Designing a nanobody against thioredoxin

The target is thioredoxin from Anaerolineales: MQTAPINVTNETVETAVLQANLPVLLDFWADWCPPCKMISRWLDKIAPDYANQLIIAKVDVTHDRTVADQFDVRSMPTLLWLVNGKVKYRLVEEFNEAELRTLLDSLLQDNMSTHNE

The starting binder is a nanobody, numbered sequentially like the target: QVQLQESGGGLVQAGGSLRLSCTYSGQTFSIKLMGWFRQAPGKERETVATIYISYGITQYADAVKGRFTISRDNAKDTVYLEMNSLKPEDTAVYYCASSRSLLLNAPYANWGQGTQVTVSS

Predicted structure:
Amino acid sequence: MQTAPINVTNETVETAVLQANLPVLLDFWADWCPPCKMISRWLDKIAPDYANQLIIAKVDVTHDRTVADQFDVRSMPTLLWLVNGKVKYRLVEEFNEAELRTLLDSLLQDNMSTHNE
Amino acid sequence: QVQLQESGGGLVQAGGSLRLSCTYSGQTFSIKLMGWFRQAPGKERETVATIYISYGITQYADAVKGRFTISRDNAKDTVYLEMNSLKPEDTAVYYCASSRSLLLNAPYANWGQGTQVTVSS
Repeated sequence: MQTAPINVTNETVETAVLQANLPVLLDFWADWCPPCKMISRWLDKIAPDYANQLIIAKVDVTHDRTVADQFDVRSMPTLLWLVNGKVKYRLVEEFNEAELRTLLDSLLQDNMSTHNE
Repeated sequence: QVQLQESGGGLVQAGGSLRLSCTYSGQTFSIKLMGWFRQAPGKERETVATIYISYGITQYADAVKGRFTISRDNAKDTVYLEMNSLKPEDTAVYYCASSRSLLLNAPYANWGQGTQVTVSS
């Protein structure tokens, strides 16, 4: 059971993100990006409440942008919402805790409305 | 201040379709969330659908899920409500509203004047 965000690198992105069986929230951050670090801290705090519903994954791009380039991440802060290995939403905003919770709940409701079609 | 103008209401037969439009103007950079609401005579106003303007993420009331679609055209500063498979129960005044908050339960600060939708059997 995942109760904390996972760290993703170029070596793990395929299995941890692209092949994930749950929706993935992919958080790109860097040492030089204070708003990114604030979002990452909020994600640490809220992650236990979303256990078994989604995977929160962090990518440190301070010294290696390989994963960010793979997902065409051009600005910071950026969060990506992936379902079945595909980017569904790109979220570019300095979220606080309440905003993150509201948005995640909405994204999970949208994902749960997907039927066997 | 944000100004909202609805259009597209009218009379339609059950099973039919209608598209409502809501054009917004003014201090639009502050808008985070737009929504369609409706109020039938003698009933409380209820949420129909909402959309995050920057992201396109949507939410729907259970009663309209699968039949109604909210969408946006940010180039035209317009939000739409495509209503399909209309039922007499959908008869109401439909309002467009905007919020400066990302929180779904925050008050909507600006409202349109409403547009009547009447669905006949």

All structures and binding outcomes here are computed predictions, untested by experiment.

Problem: Tell me whether Q59L, in CDR2, leaves the binder with better or worse predicted binding than the starting design.

Solution: Far better. The starting design has no reliable modelled placement, whereas this variant settles with L59 against the target's helical S106 and Q109. Trading a polar amide for a hydrophobic side chain probably helps cover this stretch of helix. This variant becomes the current lead.

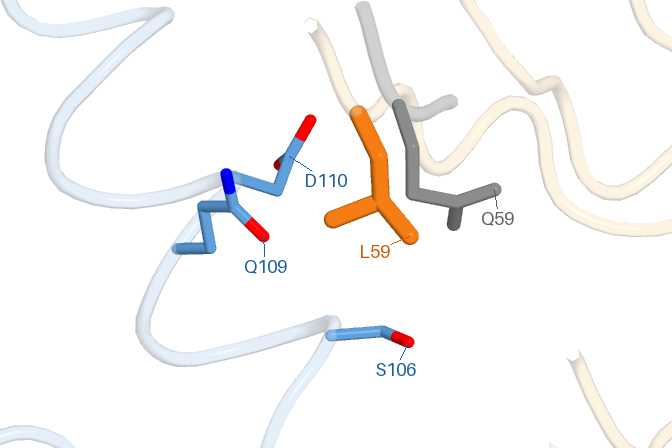
Q59L beside target S106, Q109 and D110, with the old side chain gray, the new one orange and target residues blue. Throughout, dashed lines are the polar contacts of just the one model drawn; the text goes by what most predictions agree on, which may be fewer bonds.

Problem: Suppose L104Y were present in CDR3. Would the binder be expected to bind more poorly than the current lead?

Solution: Yes, more poorly. Both side chains rest against target T102, but the larger ring seems to shift the binder. Its Y52 loses a hydrogen bond to target S106, and its I57 and T58 lose contacts with target D110. New contacts with target L103, E93 and Q109 apparently do not compensate. L104 stays.

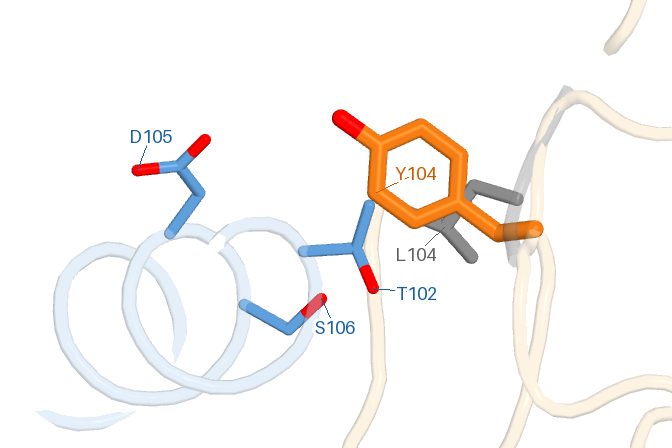
L104Y near target T102, D105 and S106.

Problem: Would the L59R/L102Y/L103V variant outcompete the current lead for the target?

Solution: No, it is predicted to lose badly, and it cannot be placed reliably. In the lead, binder L59 covers target S106 and Q109, while in CDR3 binder L102 lies against target E93, F95 and E99, and binder L103 against target A98 and E99. With all these leucines replaced together, none can be singled out. The lead stands.

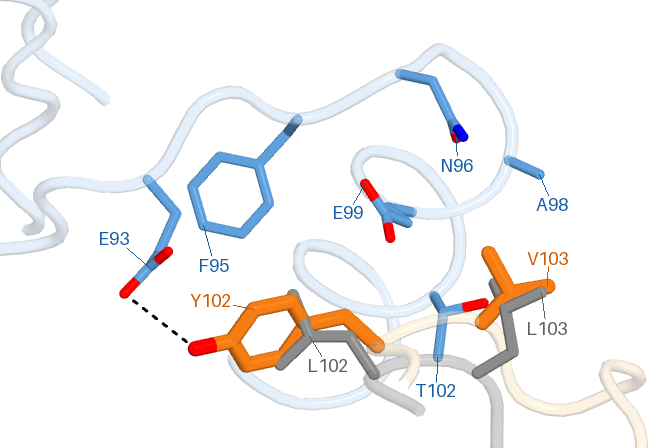
L102Y and L103V near target E93, F95, A98 and E99.

Problem: Classify the predicted effect of I53L/I57L/L59Q, all in CDR2, on binding as increased, decreased or unchanged.

Solution: Decreased. Binder position 53 makes no lasting contact either way, and L57 meets the same target residues as I57: Y89, S106, L107 and D110. Binder Q59, however, only grazes target S106 and leaves Q109. Binder Y52 also moves from target S106 to L103, and binder T58 loses its backbone bond to target D110. Undoing Q59L is the likeliest cause, and the variant is dropped.

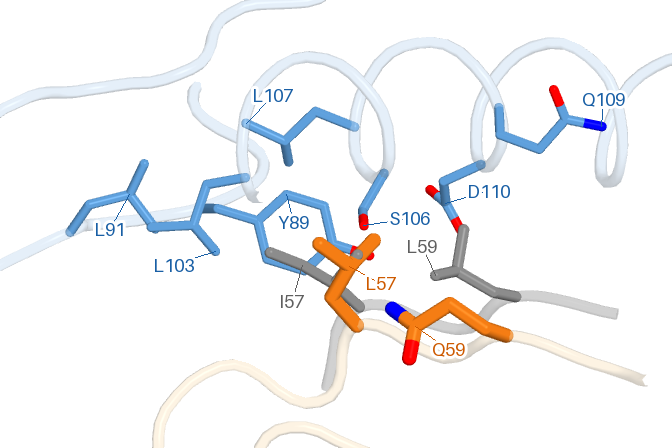
I57L and L59Q near target Y89, S106, L107, Q109 and D110.

Problem: Would you kindly say whether S54R, in CDR2, is predicted to improve on the current lead?

Solution: Yes, an improvement. Binder S54 has no consistent partner, but the long, positive arginine reaches a target loop, forming a salt bridge with E93 and a hydrogen bond to the V92 backbone. Neighbouring binder Y55 now bonds to that backbone too and leans on E93. Matching the loop's negative charge probably draws CDR2 in. R54 is carried forward.

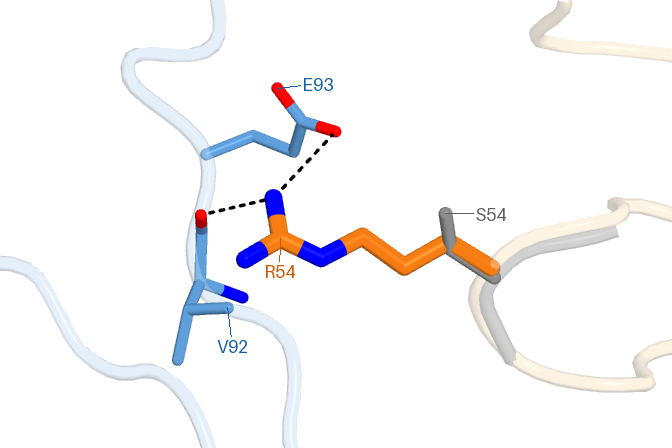
S54R beside target V92 and E93.

Problem: Tell me whether T58P/L104I/A109D leaves the binder better or worse than the current lead in predicted binding.

Solution: Better. Binder P58 gives up threonine's hydrogen bonds to target D110 and simply rests against it. Binder I104 still meets target T102, and binder position 109 stays out of steady contact. Binder Y52 trades target S106 for packing and a hydrogen bond at target L103's backbone, and the backbone of binder Y60 bonds to target Q109, although binder R54 loses its bond to target V92. This comparison cannot divide the credit, and all three replacements enter the lead.

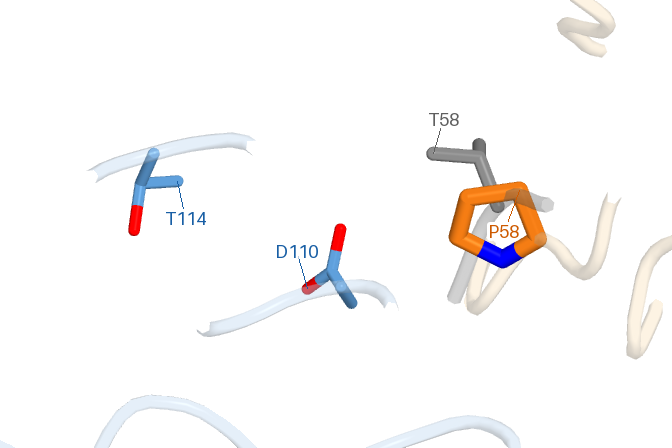
T58P near target D110 and T114.

Problem: Suppose P58T alone were introduced. Would this make a poorer predicted binder than the current lead?

Solution: Yes, a much poorer one. Threonine regains its hydrogen bonds to target D110, yet binder Y60 stops lying against target Q109. Proline restricts the backbone, and may hold this end of CDR2 in a shape worth more than those bonds. P58 therefore matters in this lead, and it stays.

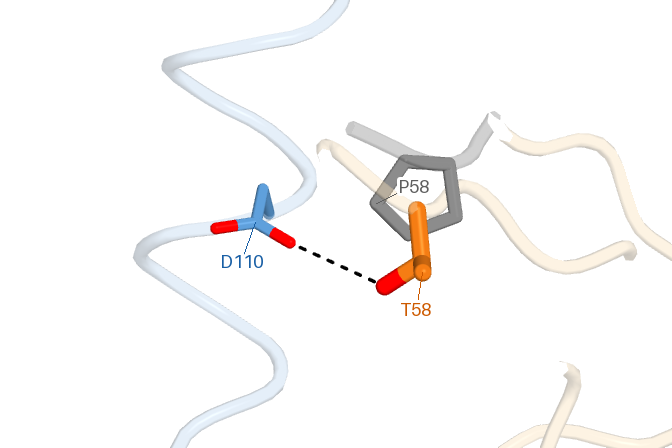
P58T beside target D110.

Problem: Would the L102W variant, changed in CDR3, outcompete the current lead?

Solution: No, it is expected to lose by a wide margin. Tryptophan touches the same target residues as leucine, E93, F95 and E99. But K32 in the binder's CDR1 loses its salt bridge with target E93, and binder Y52 loses its bond to the target L103 backbone. The bulky ring probably pushes its neighbours out of position. Leucine is kept.

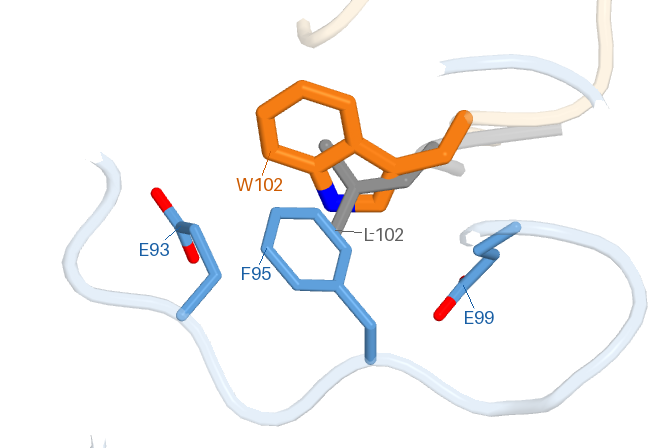
L102W against target E93, F95 and E99.

Problem: Classify the predicted effect of Y52H, in CDR2, on binding relative to the current lead.

Solution: Sharply decreased. Binder Y52 lies against target L103 and hydrogen-bonds to its backbone, while histidine does neither and merely brushes target E93. Binder L102 also loses touch with E93. The smaller ring probably lacks the reach that tyrosine and its hydroxyl provide. Y52 remains.

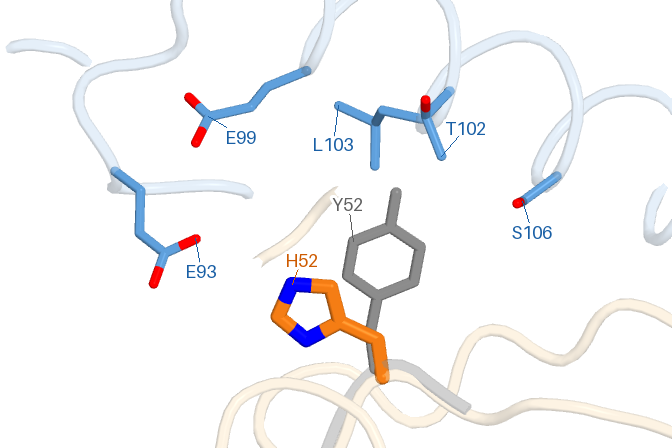
Y52H near target E93, T102, L103 and S106.

Problem: Would you kindly let me know whether L103N/I104V, in CDR3, is predicted to improve on the current lead?

Solution: Yes, it is a step forward. Binder N103 gives up leucine's close contact with target A98 and E99, only skimming them and T102. Yet binder V104 keeps its contact with target T102, and the backbones of both V104 and binder L102 now hydrogen-bond to that threonine. Smaller or more polar side chains may let the loop sit closer, though neither replacement is tested alone. This variant is the new lead.

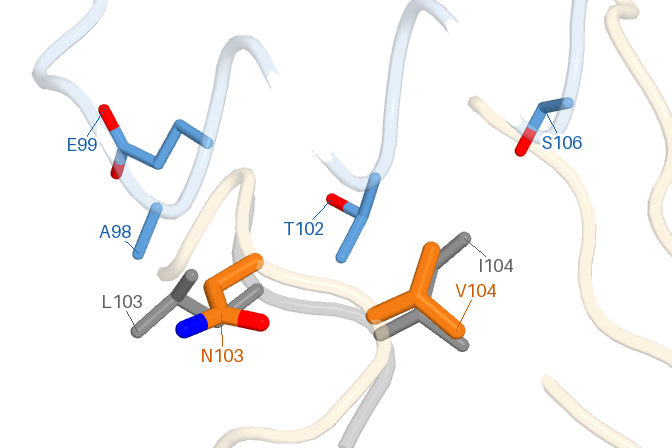
L103N and I104V near target A98, E99 and T102.

Problem: Tell me whether N103P leaves predicted binding better or worse than in the current lead.

Solution: Far worse, with no dependable placement of the binder. Binder N103 has only faint contact with target A98, E99 and T102, so lost side-chain contact explains little. More likely, proline's constrained backbone and missing amide hydrogen disturb the CDR3 segment that bonds to target T102. N103 is retained.

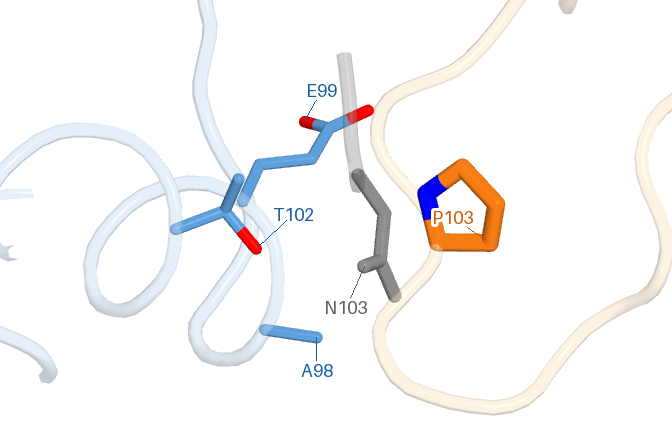
N103P near target A98, E99 and T102.

Problem: Suppose L102I/N103D/V104H were present. Would the binder be predicted to fall behind the current lead?

Solution: Yes, far behind. Binder I102 and H104 keep their side-chain partners, but the backbone bonds from these positions to target E99 and T102 vanish. Binder D103 remains in light contact, bringing a negative charge near target E99, and binder Y55 leaves target R90. Altered loop shape and charge repulsion could both contribute. None of these replacements is kept.

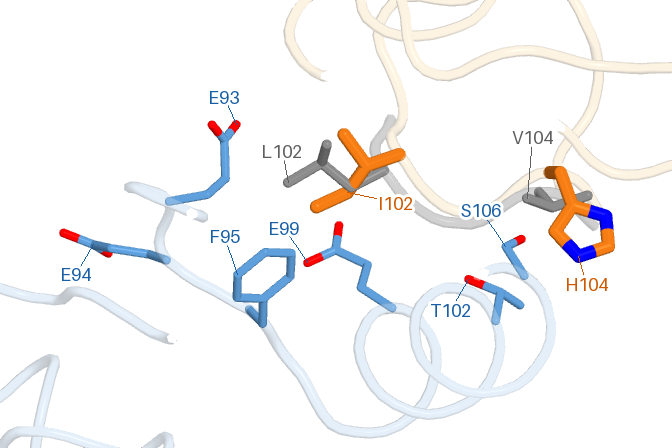
L102I and V104H near target E93, F95, E99 and T102.

Problem: Would the P58T/N103L variant outcompete the current lead for the target?

Solution: No, it is predicted to lose heavily. Binder L103 restores contact with target A98 and E99, but binder T58 scarcely reaches target D110. Binder Y52 returns to target S106, abandoning its bonds to target T102 and L103, and binder Y60 loses its backbone bond to target Q109. P58T was costly alone, so N103L need not be to blame. The lead is unchanged.

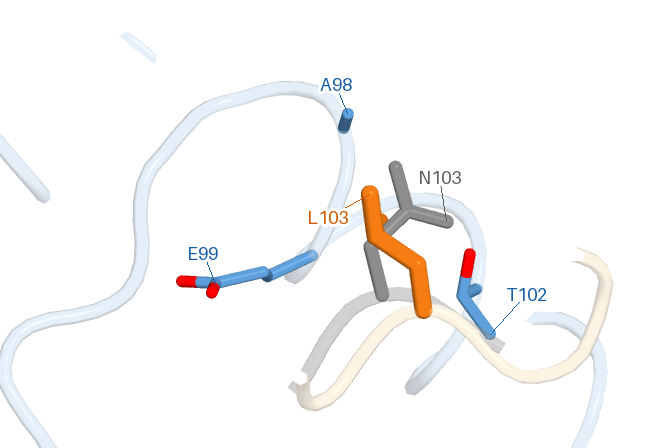
N103L beside target A98, E99 and T102.

Problem: Classify the predicted effect of Y52E/I57V/S101G on binding relative to the current lead.

Solution: Greatly decreased, and no trustworthy complex emerges. In the lead, binder Y52 bonds to target T102 and L103, binder I57 fits against target Y89, S106 and L107, and binder S101 just brushes target E99. Losing the tyrosine is a plausible cause, given Y52H, but a shorter valine and a more flexible glycine may add to it. The variant is set aside.

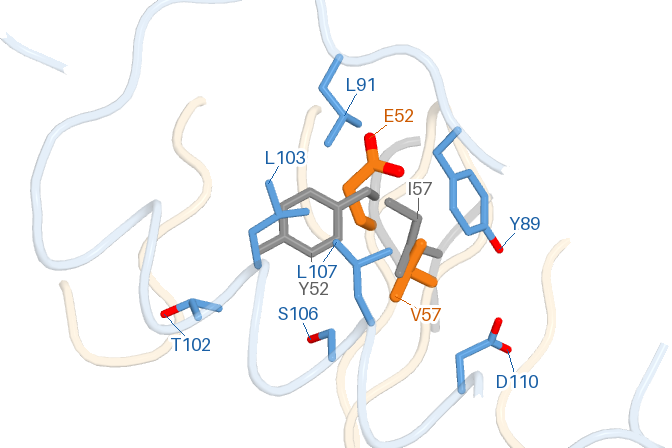
I57V and Y52E near target Y89, T102, L103, S106 and L107.

Problem: Would you kindly say whether Y52L/Y55D/P58T, all in CDR2, is predicted to improve on the current lead?

Solution: No, it is a large step backward, without a reliable placement. Besides replacing binder Y52 and P58, both already sensitive to change, it removes binder Y55, which lies along target R90, L91 and E93 and hydrogen-bonds to E93 and the V92 backbone. Aspartate offers little of that surface and could repel E93. The lead stands.

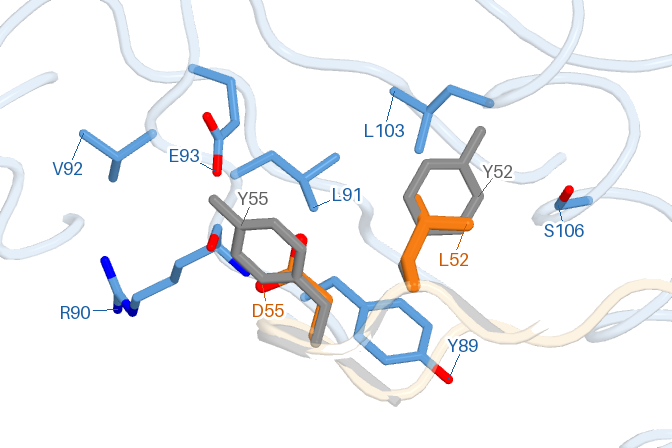
Y55D and Y52L, with the variant laid onto the earlier design's pose, near target R90, L91, V92, E93 and L103.

Problem: Tell me whether Y55F/N103V leaves predicted binding better or worse than in the current lead.

Solution: Worse. Binder F55 still rests on target L91 and E93 and reaches F95, but it leaves R90 and makes no hydrogen bonds to V92 or E93. Binder V103 gains closer contact with target A98 and E99. The missing hydroxyl is a natural explanation, although valine may share responsibility. Both replacements are rejected.

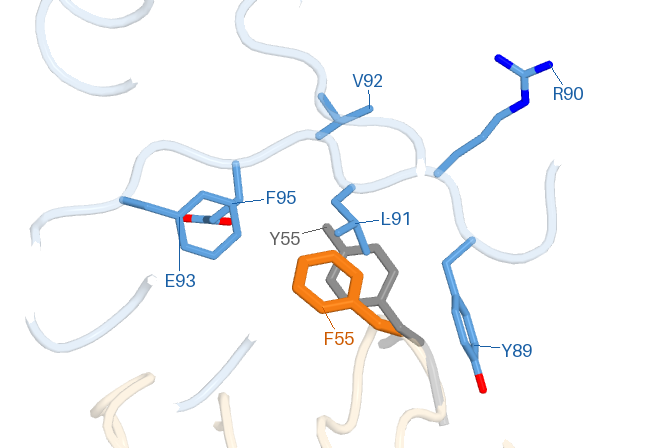
Y55F near target R90, L91, V92, E93 and F95.

Problem: Suppose I57L/V104F were present. Would this be a poorer predicted binder than the current lead?

Solution: Yes, much poorer. Binder L57 keeps isoleucine's partners and adds target D110, while binder P58 loses D110 and binder Y55 slides from target R90 to Y89. Binder F104 spreads over target T102 and S106 but loses the backbone bond to T102. As with L104Y, a ring here may displace the binder, though L57 could also contribute. I57 and V104 stay.

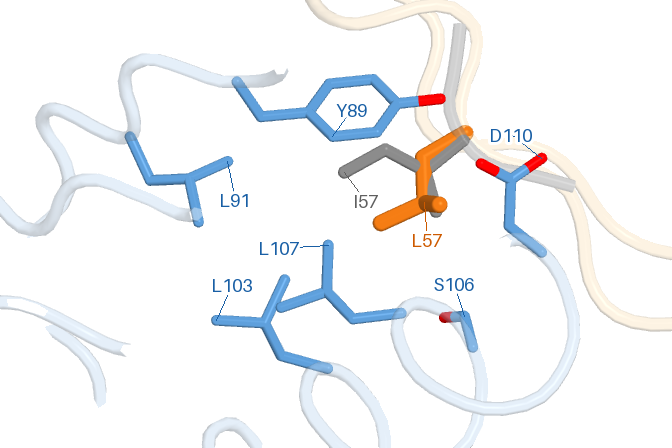
I57L near target Y89, S106, L107 and D110.

Problem: Would the K32H/Y55R/I57A variant outcompete the current lead?

Solution: No, it is expected to trail far behind, and its position on the target is unresolved. Mostly neutral histidine is a poor substitute in binder K32's salt bridge to target E93. Arginine removes binder Y55's ring near the positive target R90, and alanine strips most of binder I57's surface from target Y89, S106 and L107. Any of these could matter, and none is adopted.

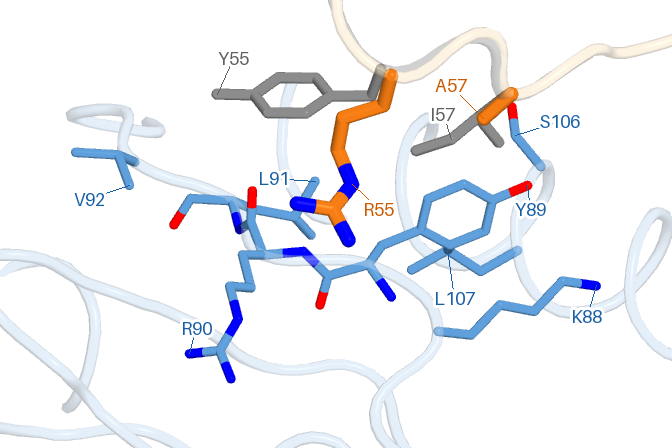
Y55R and I57A, with the variant laid onto the earlier design's pose, near target Y89, R90, L91, S106 and L107.

Problem: Classify the predicted effect of K32M/P58S/N105Y on binding relative to the current lead.

Solution: Strongly decreased. Uncharged binder M32 cannot form the salt bridge and hardly contacts target E93. Binder S58 leaves target D110 and only grazes S106 and Q109, and binder Y55 loses target R90. Binder Y105 meets target T102 more fully than asparagine does, but this apparently cannot offset losing the charge and the proline. The lead is retained.

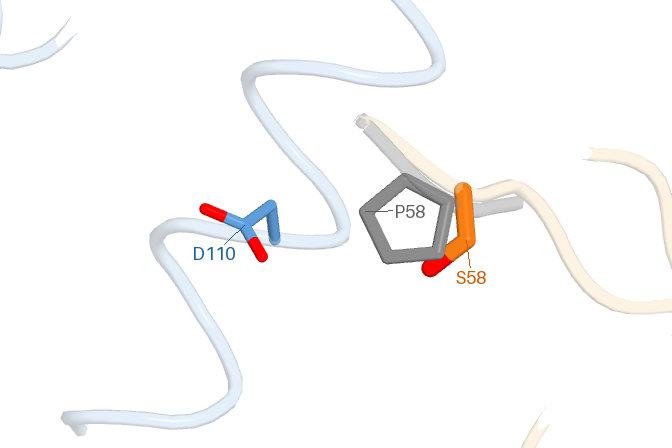
P58S beside target D110.

The best design overall is the lead established by L103N/I104V. It differs from the start by S54R/T58P/Q59L/L103N/L104V/A109D, has a confidently modelled interface, and is predicted to bind far better.

Its sequence is: QVQLQESGGGLVQAGGSLRLSCTYSGQTFSIKLMGWFRQAPGKERETVATIYIRYGIPLYADAVKGRFTISRDNAKDTVYLEMNSLKPEDTAVYYCASSRSLNVNAPYDNWGQGTQVTVSS

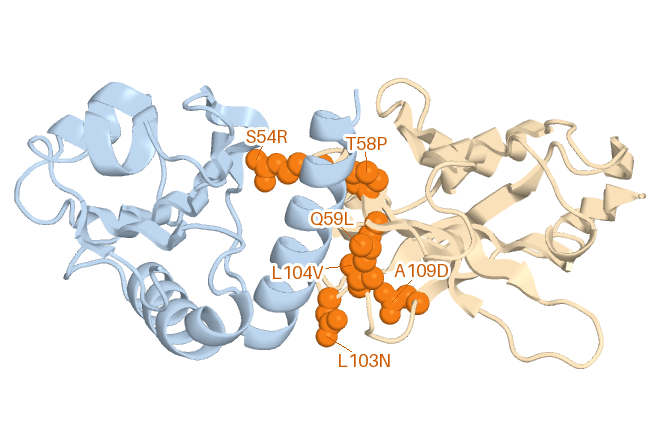
The whole final complex, with the target pale blue, the binder pale orange and side chains that differ from the start as orange spheres.

The predictions favor a binder that holds both the target's strand and loop from Y89 to F95 and its helix from A98 to D110. At target E93 they favor positive partners, binder K32 and R54, alongside a tyrosine at binder 55 that covers target R90 and L91 and offers hydrogen bonds. Along the helix they favor tyrosine at binder 52 for target T102 and L103, isoleucine at 57 for target Y89, S106 and L107, proline at 58 by target D110, and leucine at 59 for target S106 and Q109. Binder framework residues Y60 and K65 also meet Q109.

In CDR3 they favor modest side chains that leave the backbone free to bond to target E99 and T102: leucine at binder 102, asparagine at 103 and valine at 104. They disfavor bulky rings at binder 102 or 104, proline at 103, and loss of Y52 or P58. Support for K32, Y55, I57 and the N103/V104 pair is less direct, resting largely on combined replacements. Extra contact at one position is repeatedly outweighed in these models when it comes with lost bonds nearby.